A tryptophan on an exposed strand lay at the centre of the binding site on the target, a BrnT family toxin from Hyphomicrobiales. The binder was a nanobody, and each mutant was compared with the running best. All structures and changes in binding described here were computed, and none was measured.

Target sequence: MQHKYTWDEPKRVSNIEKHGIDFQDAVEVFSDPDALSFRSSAEHNEDRYLTIGRCNGRVITVVFTWRDEAIRLISARAARKEERQRYGP

Starting nanobody: QVQLVESGGGLVQAGGSLRLSCTASGRISKILIMAWFRQAPGKEREFLATVTWNAGETYYMDSVKGRFTISRDKGKNTVYLQMDSLKPEDTAVYYCTALIGGNGGKLYWGQGTQVTVSS

Structure prediction before any mutation:
Amino acid sequence: MQHKYTWDEPKRVSNIEKHGIDFQDAVEVFSDPDALSFRSSAEHNEDRYLTIGRCNGRVITVVFTWRDEAIRLISARAARKEERQRYGP
Amino acid sequence: QVQLVESGGGLVQAGGSLRLSCTASGRISKILIMAWFRQAPGKEREFLATVTWNAGETYYMDSVKGRFTISRDKGKNTVYLQMDSLKPEDTAVYYCTALIGGNGGKLYWGQGTQVTVSS
């Protein structure tokens, strides 16, 4: 399906500049058999989720939402200390 | 491959209740998140509710909040939608979807189950 993962193109570019991670690569976290997903609850009154998983040997966190029958990527960044602890060794 | 199969749809009178089930089967590596959508005749498919698989965290659209409850049984690879206080406008085909890790991390859809709420 060409729209399984979607994103805003300017956001993909800015995410590379800010975090060094391309959304096209970040979707690899969803292939990680050890990946974990959580609701992104604290600051947002929105339908946002985190998936913590490996991408190119690094543990990263991908933020996404449900939109238009697809997984819409919002950001991808290195996992924070507590997120890595939840992911495990 | 993975299949999602919904069940529990049917005809119910307004004010009644139904419980939908959706079971993932096949080569299941890791379910990450599951959700329910619905599509009424002549309308686009709309998101209703979701649950994160490991943590069990939920979110609901305002139109169903307080009436619908999503839950999951990790041992059965099954998500449920308990629908209470049903209204005729809830009439739709209900679809489950799952983001499942492994095999490139894929988003799967069920074939849908019909819910008809009569007045």

Numbering ran sequentially along each chain, without an antibody scheme. Target W66 was surrounded by binder I33, A35, F37, F47, T50, T97 and L107. CDR2 lay along target L36 to R39, CDR3 reached target Y5, F30 and S31, and binder framework residue R45 formed a salt bridge with target E69.

The T58S mutant's predicted affinity, compared with that of the starting design, was about the same. Binder T58 in CDR2 had hydrogen-bonded to target R39 through its backbone, whereas serine only grazed that residue. The threonine methyl group apparently contributed little, and the starting design was retained.

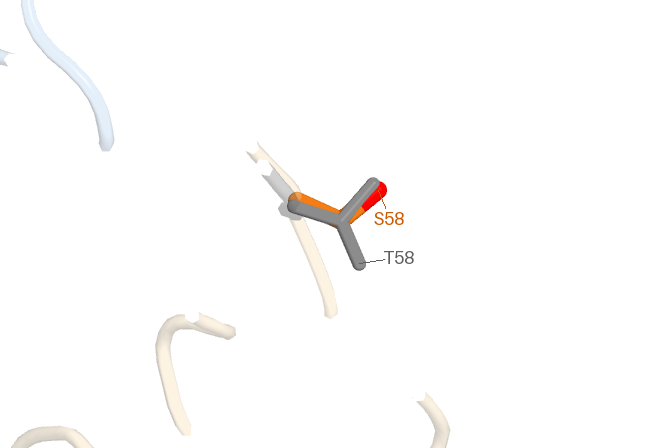
Binder T58S, with the old side chain gray and the new one orange; target residues, otherwise blue, were too distant to be drawn. These views use one predicted model apiece and draw its polar contacts as dashes; only those that persist from model to model count as bonds in the text.

Next came L32D+Y59F; binding dropped, per the model. Binder L32 had rested against target F30 and A35, and binder Y59 against target R39, E46 and D47. The mutant could not be placed reliably. A charge on a nonpolar patch or the missing tyrosine hydroxyl could each have been responsible.

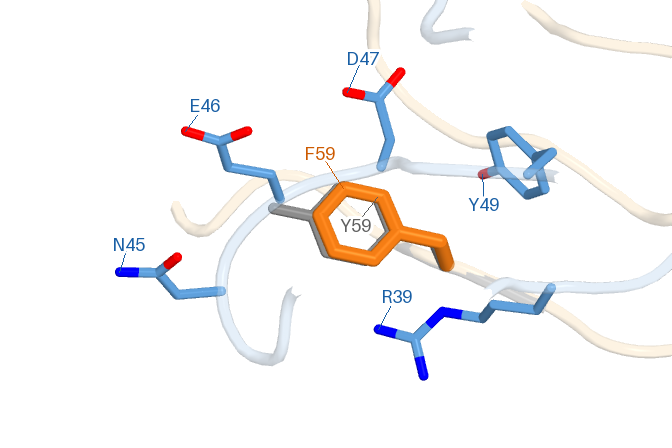
Binder Y59F with target R39, N45, E46, D47 and Y49.

The sequence containing T50G+T97Y was predicted to bind far more loosely. Both binder threonines had touched target W66, and T50 had also hydrogen-bonded to it and packed against target Y49. No dependable pose emerged, but glycine presumably left a gap while tyrosine crowded the tryptophan.

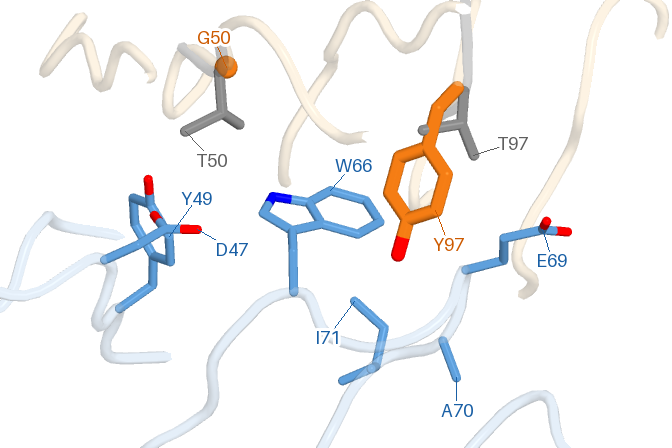
Binder T50G+T97Y laid onto the earlier design's pose, with target residues including Y49, W66 and I71.

The T97L+G102E change hurt modelled binding. In CDR3, T97 had contacted target W66, and G102 had shared a backbone hydrogen bond with target S31. The new arrangement was uncertain, so extra bulk beside the tryptophan and the loss of a flexible glycine both remained possible causes.

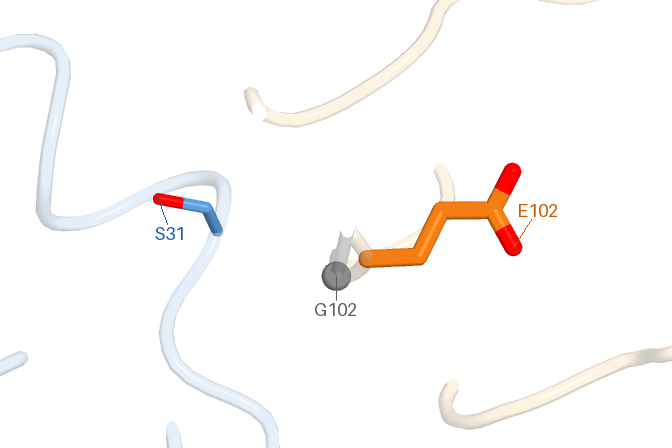
Binder G102E beside target S31.

For L32R+T50S, computed affinity was far lower than that of the running best, and the complex was poorly defined. Arginine brought a long, charged side chain to where binder L32 had met target F30 and A35. Serine kept the hydroxyl of binder T50 but lacked its methyl group, which may have helped it fit against target Y49 and W66.

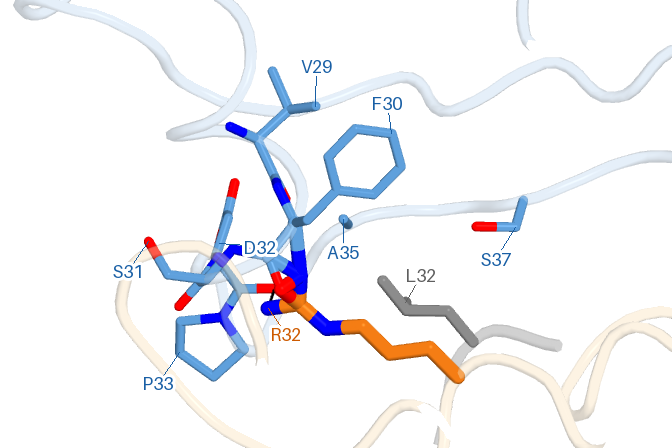
Binder L32R with target residues including F30, D32 and A35.

With K30S+I33V, binding fell in the model. Within CDR1, K30 had leaned on target A35, and I33 on the target aromatics Y49, F64 and W66. Shorter side chains may have failed to reach these partners, although there was no trustworthy structure to confirm it.

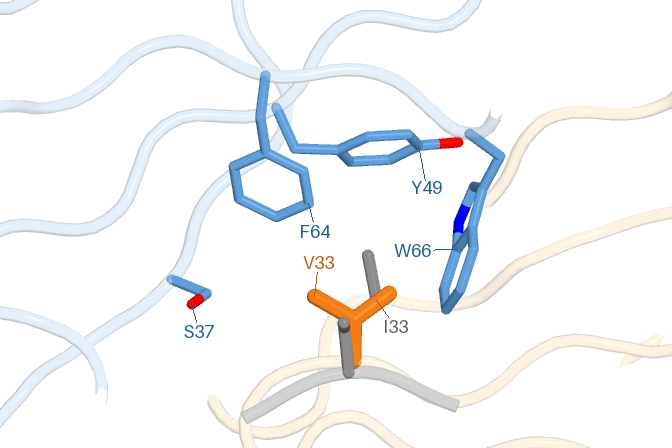
Binder I33V with target S37, Y49, F64 and W66.

The sequence containing E57D+G101A was predicted to bind more tightly and became the running best. Binder D57 still packed against target R39 and hydrogen-bonded to its backbone, while binder A101 brushed target D32 and P33 as well as F30. Binder K30 gained a hydrogen bond to the backbone of target A35, and binder G105 gained one to target K4, though binder G102 lost its bond to target S31. A shorter acid or a stiffer CDR3 might have reduced the cost of ordering the loops, but neither mutation was tested alone.

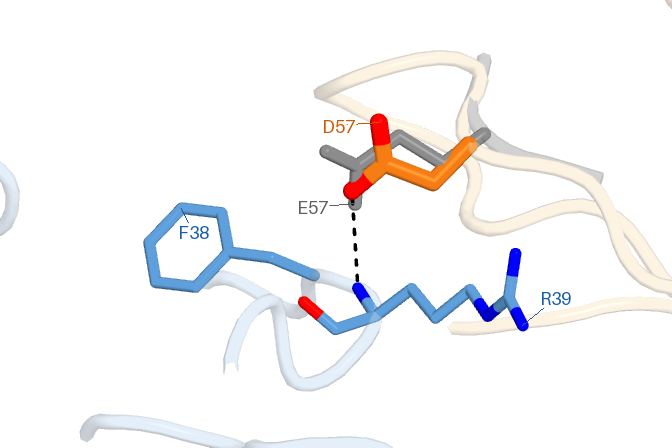
Binder E57D with target F38 and R39.

The D57T change hurt predicted binding badly and left the pose unresolved. Glutamate and aspartate at this binder position had both held a carboxylate near target R39. Threonine is neutral and branches close to the backbone, so the result suggested that an acid suited this positively charged neighbour.

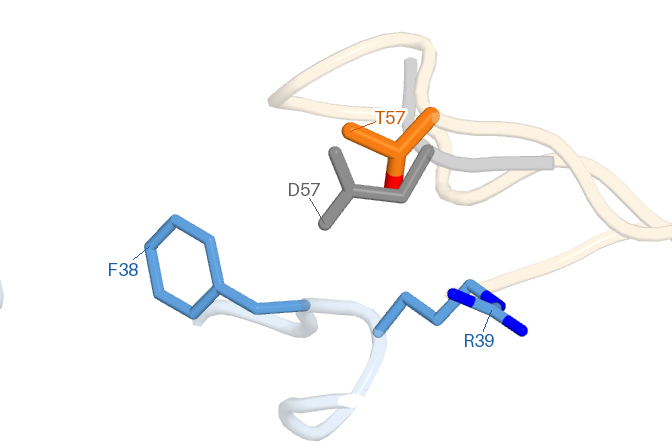
Binder D57T with target F38 and R39.

The modelled affinity of L99F+G105N fell far below that of the running best. Binder L99 had nestled against target F30 and I71, and the backbone of binder G105 had hydrogen-bonded to target K4 and Y5. With no credible placement for the mutant, an oversized ring or a distorted CDR3 could only be suspected.

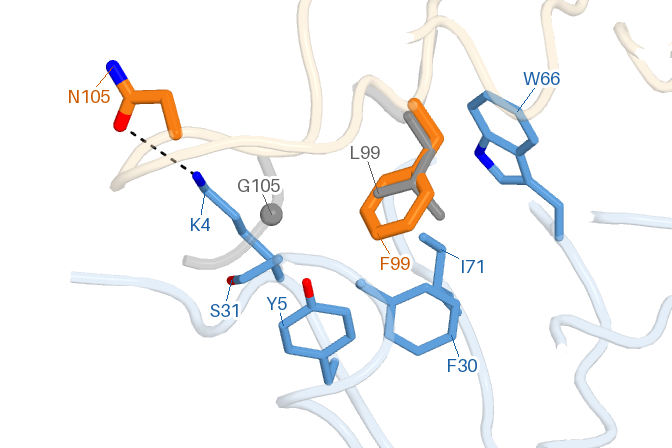
Binder L99F+G105N with target residues including K4, Y5, F30 and I71.

Y59H+G105E was tried; binding dropped, per the model. Binder Y59 had spread across target R39, N45, E46, D47 and Y49, whereas histidine hydrogen-bonded to R39 and packed only against D47. Binder E105 traded glycine's backbone hydrogen bonds for packing and a salt bridge with target K4, and binder G104 lost its bond to target S31. New contacts elsewhere, with target F30 and Y49, apparently did not repay these losses.

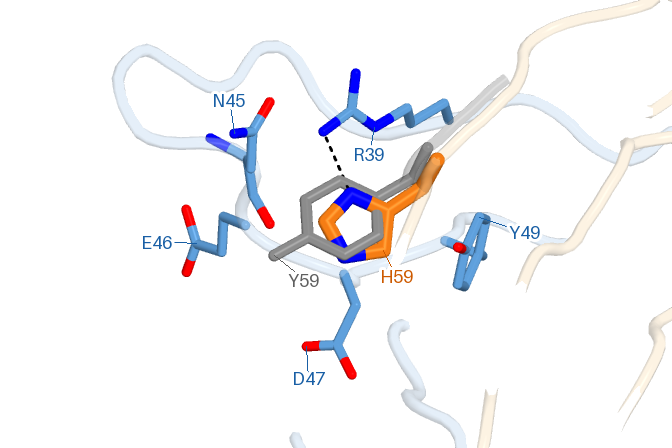
Binder Y59H with target R39, N45, E46, D47 and Y49.

The sequence containing T50Q+K106R bound far more loosely in the prediction, with no reliable pose. Binder K106 had only skimmed target K4 and Y5, and arginine preserved its charge. Suspicion therefore fell mainly on glutamine, which may have been too long to replace binder T50 against target Y49 and W66.

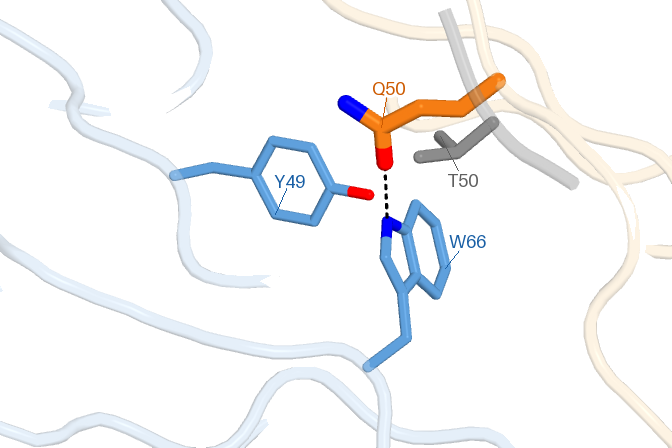
Binder T50Q with target Y49 and W66.

The K106D change helped predicted binding and was carried forward. Lysine had made little contact, but aspartate formed a salt bridge with target K4. Binder L107 also picked up target I71, while binder Y59 let go of target N45. Replacing a like charge with an opposite one was the likeliest source of the gain.

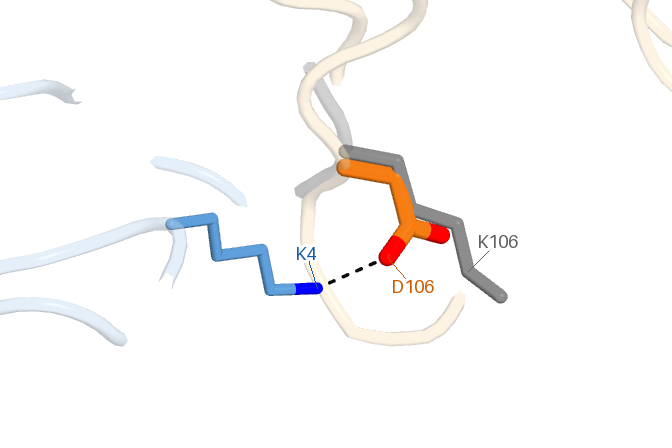
Binder K106D beside target K4.

The computed affinity of T52I+N54T was about level with that of the running best, which stayed in place. Binder I52 added target R39 and Y49 to threonine's contacts with S37 and F38. Binder T54, however, gave up asparagine's packing against target L36 and its hydrogen bond to the S37 backbone. Together with shifts elsewhere, these gains and losses may have cancelled.

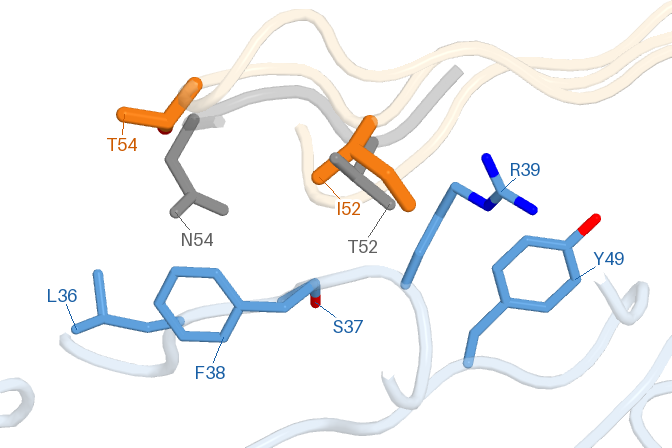
Binder T52I+N54T with target L36, S37, F38, R39 and Y49.

With I33L+T58I, binding rose in the model, and this mutant became the running best. Binder L33 stayed against target F64 and W66 but left Y49, which gained a hydrogen bond from binder T50. Binder I58 preserved the backbone bond to target R39. Leucine may have let the aromatic patch settle better, but the mutations were not separated. The contacts explained the gain only partly, since binder N54 lost target L36 and S37, and binder L99 lost target I71.

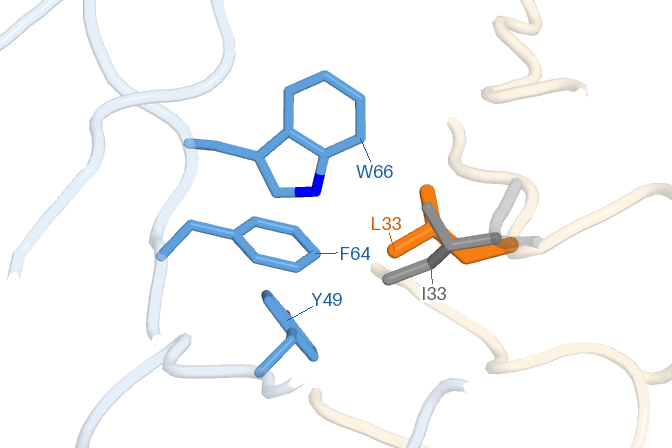
Binder I33L with target Y49, F64 and W66.

The sequence containing T97L was predicted to bind far more loosely. Leucine touched target W66, as threonine had. Binder L33 gained target Y49, and binder L99 and L107 gained target I71, while binder L32 lost target F30 and binder Y59 lost target Y49. These exchanges did not obviously account for so large a drop. Along with the earlier mutants at position 97, this single mutation suggested that larger side chains fitted poorly beside the tryptophan.

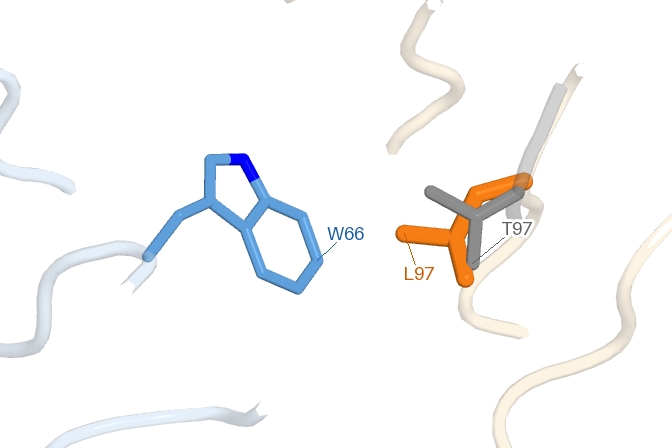
Binder T97L beside target W66.

The T50I+G102R change hurt computed binding severely. Isoleucine lay against target Y49 and W66 but had no hydroxyl to hydrogen-bond with them, and binder F47 lost contact with W66. Binder R102 made a backbone hydrogen bond to target S31, which glycine had scarcely reached. The lost polar contacts at position 50 seemed the more probable cause.

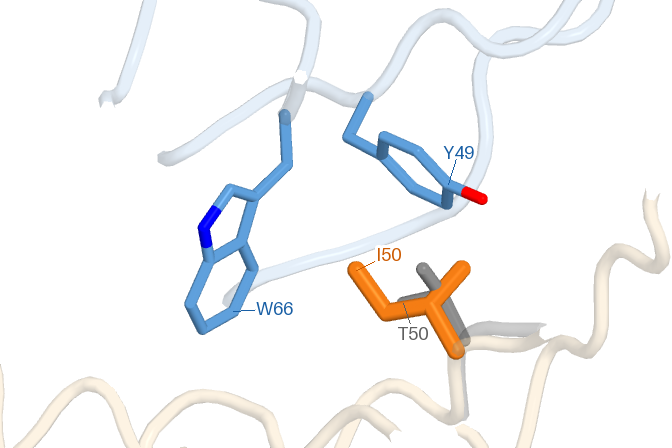
Binder T50I with target Y49 and W66.

The best design overall carried I33L+E57D+T58I+G101A+K106D. It was predicted to bind far better than the starting nanobody, with moderate confidence in its modelled interface.

Final sequence: QVQLVESGGGLVQAGGSLRLSCTASGRISKILLMAWFRQAPGKEREFLATVTWNAGDIYYMDSVKGRFTISRDKGKNTVYLQMDSLKPEDTAVYYCTALIAGNGGDLYWGQGTQVTVSS

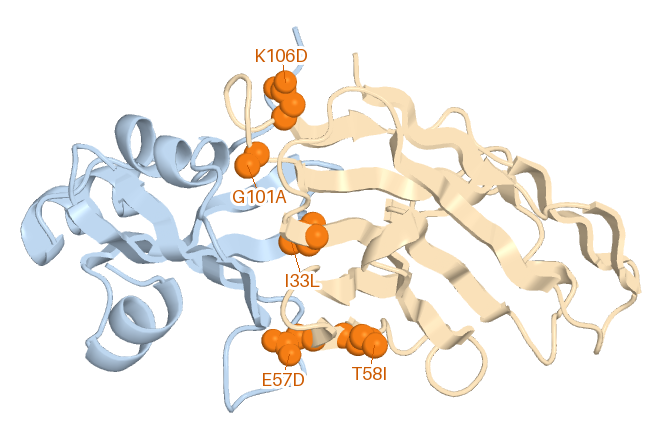
The whole final complex, with the target pale blue, the binder pale orange and the side chains that differed from the start as orange spheres.

The predictions favored a binder that enclosed target W66 with hydrophobic side chains, including L33, F37, F47 and L107, while keeping small threonines at positions 50 and 97. Binder T50 combined packing with hydrogen bonds to target Y49 and W66. Every mutant that replaced it fared far worse, although each carried a second mutation. Around target R39, the preferred binder residues were an acid at 57 and a broadly packing tyrosine at 59, while position 58 bonded through its backbone and tolerated different side chains. Near target K4, the predictions favored aspartate at binder position 106.

The clearest things to avoid were extra bulk at binder position 97 and loss of the acid at 57. Evidence from paired mutations also argued, less firmly, for keeping binder L32 and L99 against target F30, and for leaving the CDR3 glycines at 102 and 105 in place.